Researcher: The target is a pyrin domain-containing protein from Characoidei, possibly just one domain of it: MNIYSDYYTALEELNAEELKRFQWHLVQGVLDGKPPMAKVKVEGVSLDETVTQLMQFYDDKVAVNVTMTALRRMNQNQLARQLDQVLISGNGPPSSPSVTCNP

The starting antibody Fv, with heavy (HC) and light (LC) chains each numbered sequentially, is: VH: DVQLQESGPGLVKPSQSLSLTCTVTGYSSNTIYQWNWIRQFPGNKLEWMGYITQKGKTHYNPSLKSRISITRDTSKNQFFLQLNSVTTEDTATYYCAILRSSSNYWGQGTLVTVSA VL: DIVLTQSPTIMSVSPGEKVTLTCSASSSIGPYQLYWYQQKPGSSPKVWIYSASNLASGVPARFSGSGSGTSYSLTISSMEAEDAASYFCLQRVGPYLTFGGGTKLELK

Predicted starting complex, target first:
Amino acid sequence: MNIYSDYYTALEELNAEELKRFQWHLVQGVLDGKPPMAKVKVEGVSLDETVTQLMQFYDDKVAVNVTMTALRRMNQNQLARQLDQVLISGNGPPSSPSVTCNP
Amino acid sequence: DVQLQESGPGLVKPSQSLSLTCTVTGYSSNTIYQWNWIRQFPGNKLEWMGYITQKGKTHYNPSLKSRISITRDTSKNQFFLQLNSVTTEDTATYYCAILRSSSNYWGQGTLVTVSA
Amino acid sequence: DIVLTQSPTIMSVSPGEKVTLTCSASSSIGPYQLYWYQQKPGSSPKVWIYSASNLASGVPARFSGSGSGTSYSLTISSMEAEDAASYFCLQRVGPYLTFGGGTKLELK
């Protein structure tokens, strides 16, 4: 699933220090049973490269969970919730007749 | 659904400022958007002008950086374009837009003519 | 800054013919950053293909997108009258968006 623009739009709300902290979490590892990202791939790189590396390293579902978990550990809970609504509910067609992605 | 509508003067004199409003309906505060201004010149060439984020961060096309300002009024679900020191080369159809990966929302566009 | 070049500027195609529109970037870009837009006269542009190869909702299956690096293509397997429109590629690098000059696709 190619959702680069949605990741970028959500994560650009982070300032420079918050982006560095997000990258640090990606290197430390955020999900049990999933490998952390290599430091050389994400440390000190731009936001667009961070998103590109994240999407290349993890499959779609893992990438969403890693991103959400990292944001929550940074106390970015509102951003994590907003991203959850965009990425998870916006991934692929609705499977329920009563479900719509956004009002 | 989210809908966008551009409004503002259709005629502006050279050296003055162009000011446009984008009114947004169907907006959800739970959704993160980038609020874009895009223009289309006679001859159909498109130019991205800039956007403003949910938290108010702005990004501008470097070719316009000295002349452009994008702002928003969250209480009215509106965002604004100001382009200073216009010339006849700024004559274009101006669109406001939300650009997402798989779906985009564009206004109908408003023609602004710059002439004496 | 990246320049997107689309050629040809105008293409006339008979019904049923295969159409290939190209978008060349001045430097390498990722497929996630590349979009195609369709615009008909009197209407705003509409996203047609996102992330180089994914069809937007409602886009007919005869359309496809491909490419990598500096070269991207939009293909129509069999031209239909409703496909006559202008097509633009768009690239996003960080916050910045760049449109190609467009190709006007006409029906012969």

Modeller: Every structure and outcome here is computed, and none has been confirmed by experiment.

Researcher: The first round combines HC Q34R and HC Q54K. My claim is that this variant is a better predicted binder than the starting design. Agree or disagree?

Modeller: Disagree; it is predicted to bind far worse. HC Gln34 in CDR-H1 hydrogen-bonds to target Thr9 and Glu12, while the backbone of HC Gln54 in CDR-H2 bonds to target Glu13. Positive charges might seem suited to those glutamates, but the variant has no reliable placement on the target, so its contacts cannot be read. Neither replacement can be blamed individually.

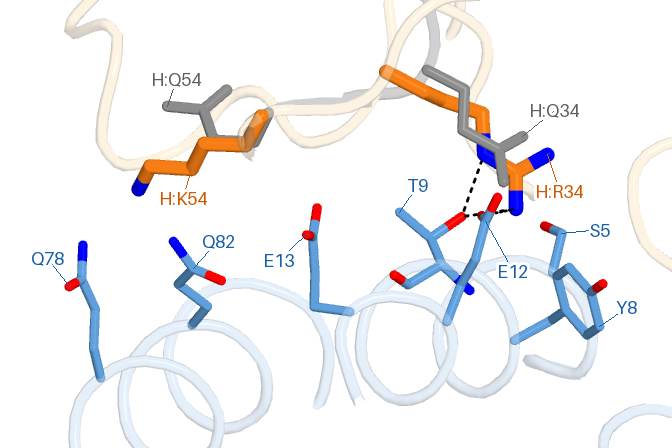
HC Q34R and HC Q54K are shown near target Thr9, Glu12 and Glu13, with old side chains gray, new ones orange and target residues blue. Here and below, any dashes link polar atoms that lie close in one sampled model; a bond that most other predictions lack is treated as absent in the text.

Researcher: Could HC S101Y give the binder a tighter predicted hold on the target?

Modeller: No, the predicted hold stays similar. HC Ser101 in CDR-H3 hydrogen-bonds to the backbone of target Ser5, whereas tyrosine rests against that residue. The binder shifts, losing the bond from HC His59 to target Glu12 and the contact of LC Ser51 with target Asn2. The ring's packing may roughly offset those losses. We keep the starting design.

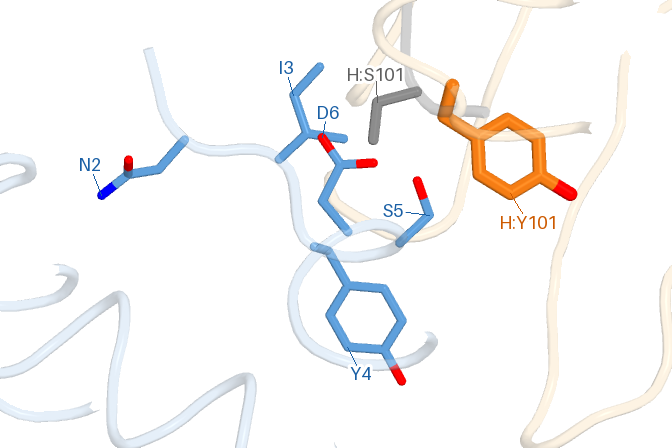
HC S101Y is shown with target Asn2 through Asp6.

Researcher: Is HC K55N tolerated without loss of predicted affinity?

Modeller: Yes, with predicted affinity about unchanged. HC Lys55 in CDR-H2 lies against target Glu13 and bonds to it through its own backbone. Asparagine preserves both interactions and adds a hydrogen bond to the glutamate's backbone. This suggests that the positive charge is dispensable here. With no gain, though, lysine stays.

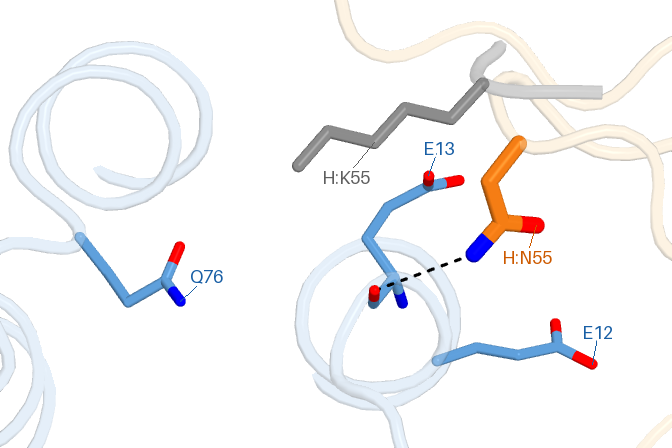
HC K55N is shown with target Glu12, Glu13 and Gln76.

Researcher: Is predicted binding diminished with HC Y51R and LC Y32L together?

Modeller: Yes, it is diminished in the prediction. HC Tyr51 in CDR-H2 offers target Glu12 both a hydrogen bond and a surface to lean on; arginine substitutes a salt bridge. LC Tyr32 in CDR-L1 spans target Asn2, Tyr4 and Met55, but leucine reaches only Met55. The binder also shifts, rearranging the hydrogen bonds of HC Gln34. The salt bridge may not repay the lost aromatic packing, although the replacements cannot be judged separately. Both are dropped.

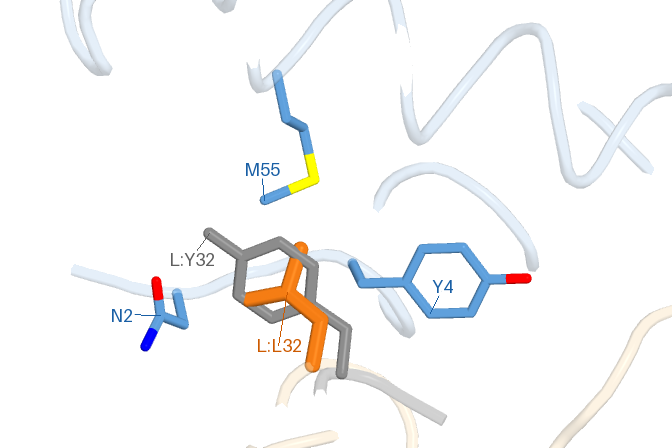
LC Y32L is shown with target Asn2, Tyr4 and Met55.

Researcher: Is LC Y35W a predicted improvement over the starting design?

Modeller: Yes, a predicted improvement. This CDR-L1 position only grazes target Ser5 with either ring, so its direct contact explains little. The gains appear at HC Ser101, which now hydrogen-bonds to target Asp6 and the backbone of target Ile3, and also nestles against Ile3. The larger ring may influence how CDR-H3 sits. This becomes the best design so far.

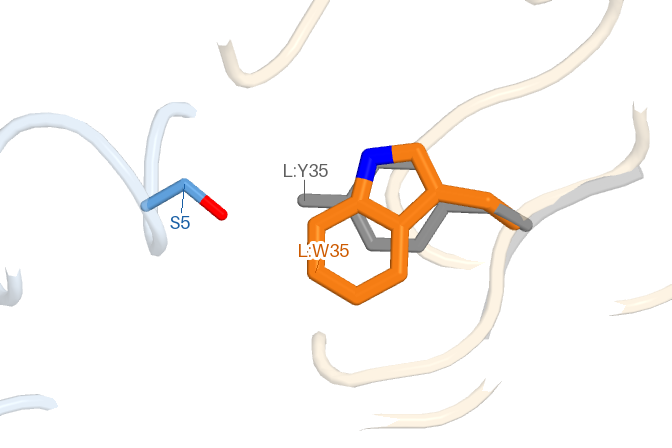
LC Y35W is shown with target Ser5.

Researcher: I claim that adding HC R100E and HC Y105V makes a better predicted binder than the best design so far. Agree or disagree?

Modeller: Disagree; it is predicted to bind worse. HC Arg100 in CDR-H3 forms a salt bridge with target Asp6, while glutamate merely lies against target Thr9. HC position 105, in the same loop, has no consistent contact as tyrosine or valine. The binder moves, gaining hydrogen bonds through CDR-L3 but losing those from HC Lys55 and Lys57. Putting an acid near Asp6 is a plausible cause, though the valine could contribute. Neither is kept.

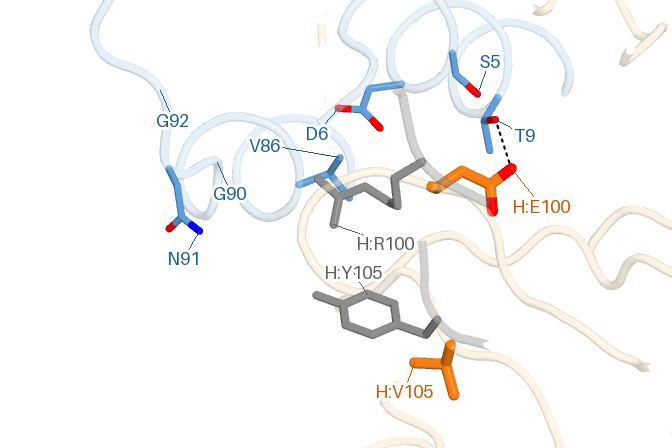
HC R100E and HC Y105V are shown with target residues including Asp6, Thr9 and Asn91.

Researcher: Could HC Q34Y on its own tighten the predicted hold?

Modeller: No, the predicted hold is much looser. Tyrosine still touches target Thr9 but gives up glutamine's hydrogen bonds to target Thr9 and Glu12. The binder shifts, and HC Ser101 loses bonds to the target backbone. Since the earlier pair containing arginine here also fared badly, I infer that this site suits a modestly sized polar side chain. HC Gln34 stays.

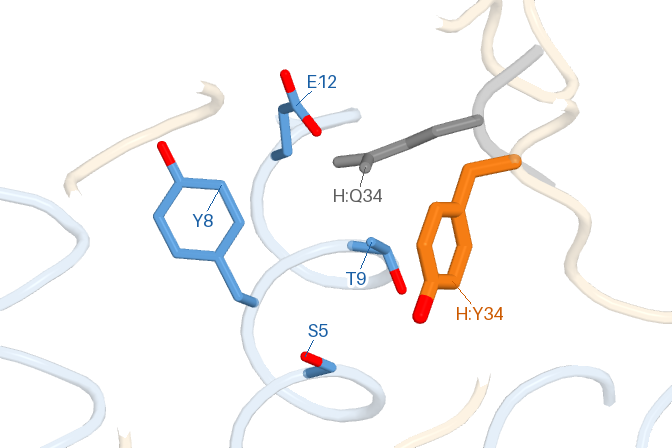
HC Q34Y is shown with target Ser5, Tyr8, Thr9 and Glu12.

Researcher: Are HC I32L and HC Y51G tolerated together without loss of predicted affinity?

Modeller: No, much of the predicted affinity is lost. HC Ile32 in CDR-H1 fits against target Thr9, Ala10 and Gln82, and leucine branches differently. Glycine removes the ring and hydroxyl that HC Tyr51 presents to target Glu12. No dependable complex emerges, so there are no new contacts to interpret. Both variants lacking HC Tyr51 do poorly, which hints at its value, but each carries another replacement. This pair is discarded.

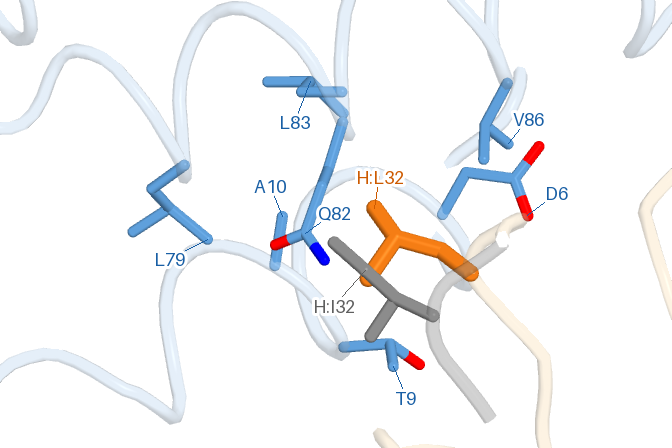
HC I32L is shown with target residues including Thr9, Ala10 and Gln82.

Researcher: Is predicted binding diminished in the HC K57L variant?

Modeller: Yes, the prediction is for weaker binding. HC Lys57 in CDR-H2 hydrogen-bonds to the backbone of target Glu12 and Leu14, where a helix gives way to a loop. Leucine can lie against Glu12, but its side chain cannot donate a hydrogen bond. Farther away, HC Ser101 loses its bonds to target Ile3 and Asp6. The exposed carbonyls at this helix end probably favor a donor, so lysine remains.

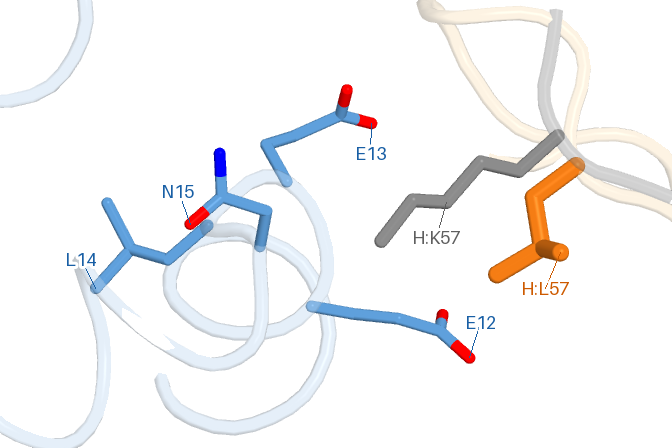
HC K57L is shown with target Glu12, Glu13, Leu14 and Asn15.

Researcher: Is the combination of HC Y33G and LC N54Y a predicted improvement over the best design so far?

Modeller: Yes, it improves predicted binding. LC Asn54 in CDR-L2 touches target Asn2, and the broader tyrosine covers target Met1 as well. HC position 33 in CDR-H1 only brushes target Thr9 before and after, but its neighbors rearrange. HC Ile32 leaves Thr9 and reaches target Leu83 and Val86, and the backbone of HC Asn30 bonds to target Gln82. HC Gln34 also stops packing against Thr9.

Glycine may free the loop to find those hydrophobic residues, while tyrosine extends coverage of the target's N-terminus. The credit cannot be divided, and both join LC Trp35 in the best design so far.

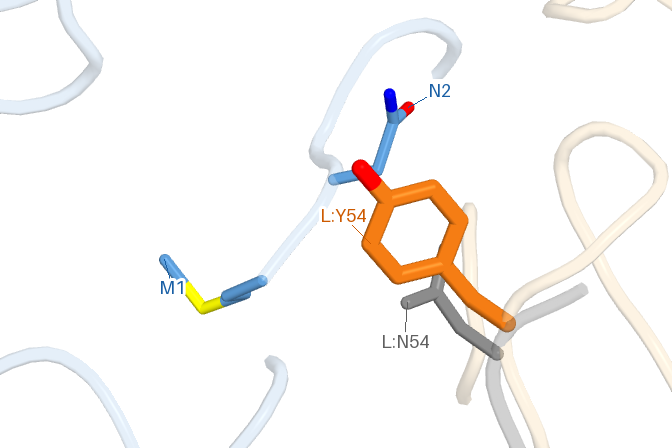
LC N54Y is shown with target Met1 and Asn2.

Researcher: My claim is that LC S51R makes a better predicted binder. Agree or disagree?

Modeller: Disagree; predicted binding is far worse. LC Ser51 in CDR-L2 sits against target Asn2 and hydrogen-bonds to it. Arginine keeps the contact but loses the bond. The binder shifts, separating LC Tyr54 from Asn2, LC Tyr32 from target Thr52, and LC Trp35 from target Ser5. A long side chain probably crowds this spot, so we retain serine.

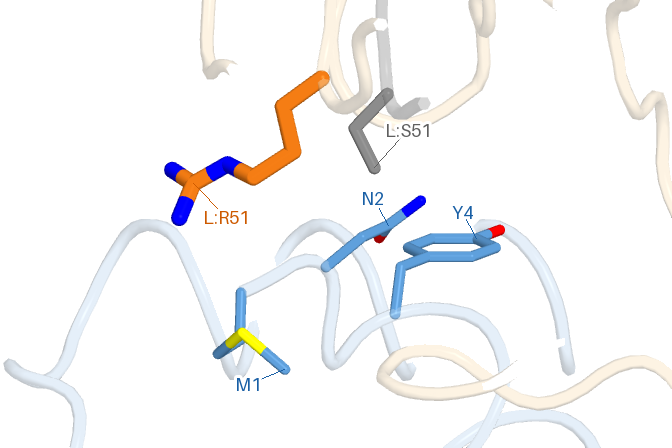
LC S51R is shown with target Met1, Asn2 and Tyr4.

Researcher: Could LC W35Y, restoring the original residue, give a tighter predicted hold?

Modeller: Yes, the predicted hold is tighter. Tryptophan by now leans on target Ser5, while tyrosine hardly reaches it. LC Pro31 gains contact with target Thr52, and HC Ser101 loses contact with target Ile3. These small exchanges do not clearly explain the gain. The preferred ring seems to depend on the surrounding sequence, which has changed since tryptophan was adopted. The best design so far now carries just HC Y33G and LC N54Y.

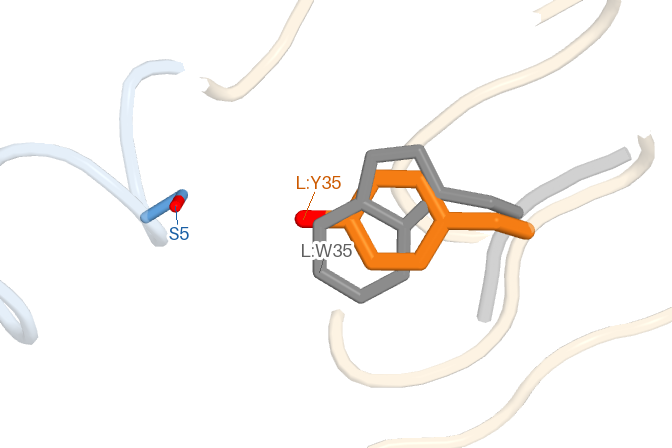
LC W35Y is shown with target Ser5.

Researcher: Are HC S28D and HC R100K tolerated without loss of predicted affinity?

Modeller: No, predicted affinity falls sharply. HC Ser28 only skims target Pro93, and aspartate finds no lasting partner. HC Arg100 now both pairs with target Asp6 and hydrogen-bonds to the backbone of target Gly90; lysine preserves the charge but neither interaction. LC Ser51 also loses its bond to target Asn2. Arginine's reach and forked tip may matter beyond charge, though the aspartate could share the blame. Neither is carried forward.

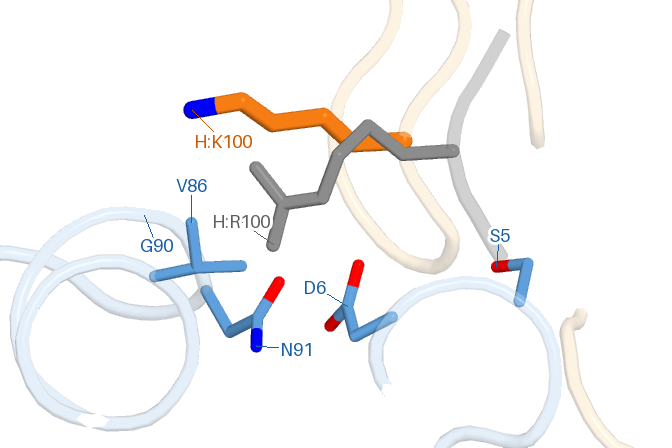
HC R100K is shown with target residues including Ser5, Asp6 and Gly90.

Researcher: Is predicted binding diminished in the HC K55H variant?

Modeller: Yes, greatly diminished in the prediction. Histidine hydrogen-bonds to target Glu13, but lysine's backbone bond and packing there disappear. HC Thr53 loses its interactions with target Glu12 and Glu13, and HC Gln34 loses its bond to Glu12, despite new bonds elsewhere. Asparagine was tolerated in an earlier background and kept the backbone bond, so I suspect the ring disturbs the loop's fit more than the missing charge does. Lysine stays.

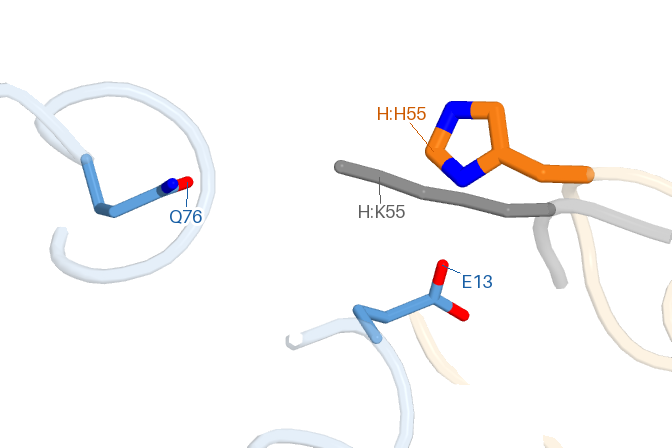
HC K55H is shown with target Glu13 and Gln76.

Researcher: Is LC R92N a predicted improvement over the best design so far?

Modeller: No, it is a predicted step backward. LC Arg92 in CDR-L3 hydrogen-bonds to target Ser5, whereas asparagine only comes near target Ser5 and Asp48. LC Gln33 gains a bond to target Tyr4, but HC Arg100 loses its bond to target Gly90, and LC Tyr32 leaves target Asn2. Asparagine is probably too short for the job, so arginine is kept.

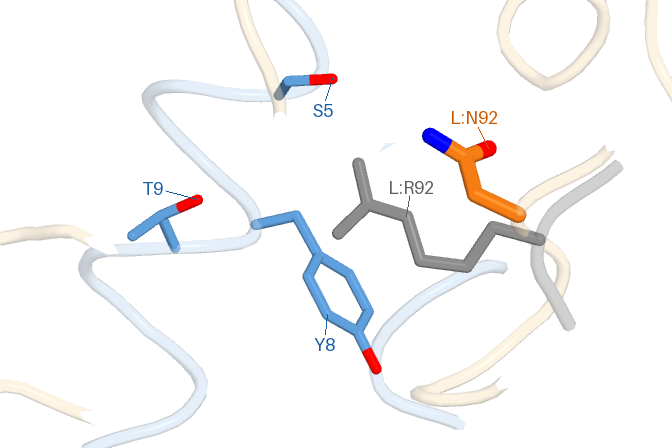
LC R92N is shown with target Ser5, Tyr8 and Thr9.

Researcher: Which design comes out best overall?

Modeller: The one with HC Y33G and LC N54Y, which is predicted to bind far better than the start, with a confidently modelled interface: VH: DVQLQESGPGLVKPSQSLSLTCTVTGYSSNTIGQWNWIRQFPGNKLEWMGYITQKGKTHYNPSLKSRISITRDTSKNQFFLQLNSVTTEDTATYYCAILRSSSNYWGQGTLVTVSA VL: DIVLTQSPTIMSVSPGEKVTLTCSASSSIGPYQLYWYQQKPGSSPKVWIYSASYLASGVPARFSGSGSGTSYSLTISSMEAEDAASYFCLQRVGPYLTFGGGTKLELK

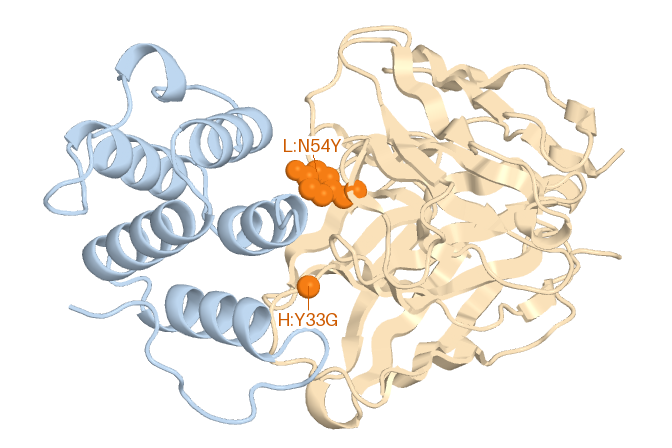
The final complex is shown with the target pale blue, the binder pale orange and side chains that differ from the start as orange spheres.

Researcher: What does this target want from a binder?

Modeller: The predictions favor well-placed hydrogen bonds along the target's first helix. Target Glu12 and Glu13 are met by HC Gln34, Tyr51, Thr53 and the CDR-H2 backbone, with HC Lys57 as a donor at the helix end. Target Asp6 and Ser5 appear to suit long arginines at HC 100 and LC 92, respectively.

Around these, the predictions favor hydrophobic HC Ile32 against target Ala10, Leu83 and Val86, with glycine beside it at HC 33. At the target's N-terminus they favor aromatic LC Tyr32 and Tyr54, with a small polar serine at LC 51. They argue against bulk at HC 34 or LC 51, histidine at HC 55, leucine at HC 57 and a short side chain at LC 92. Evidence from paired replacements is less certain, but it also cautions against replacing HC Tyr51 or Arg100, or adding positive charge simply because the target surface is acidic.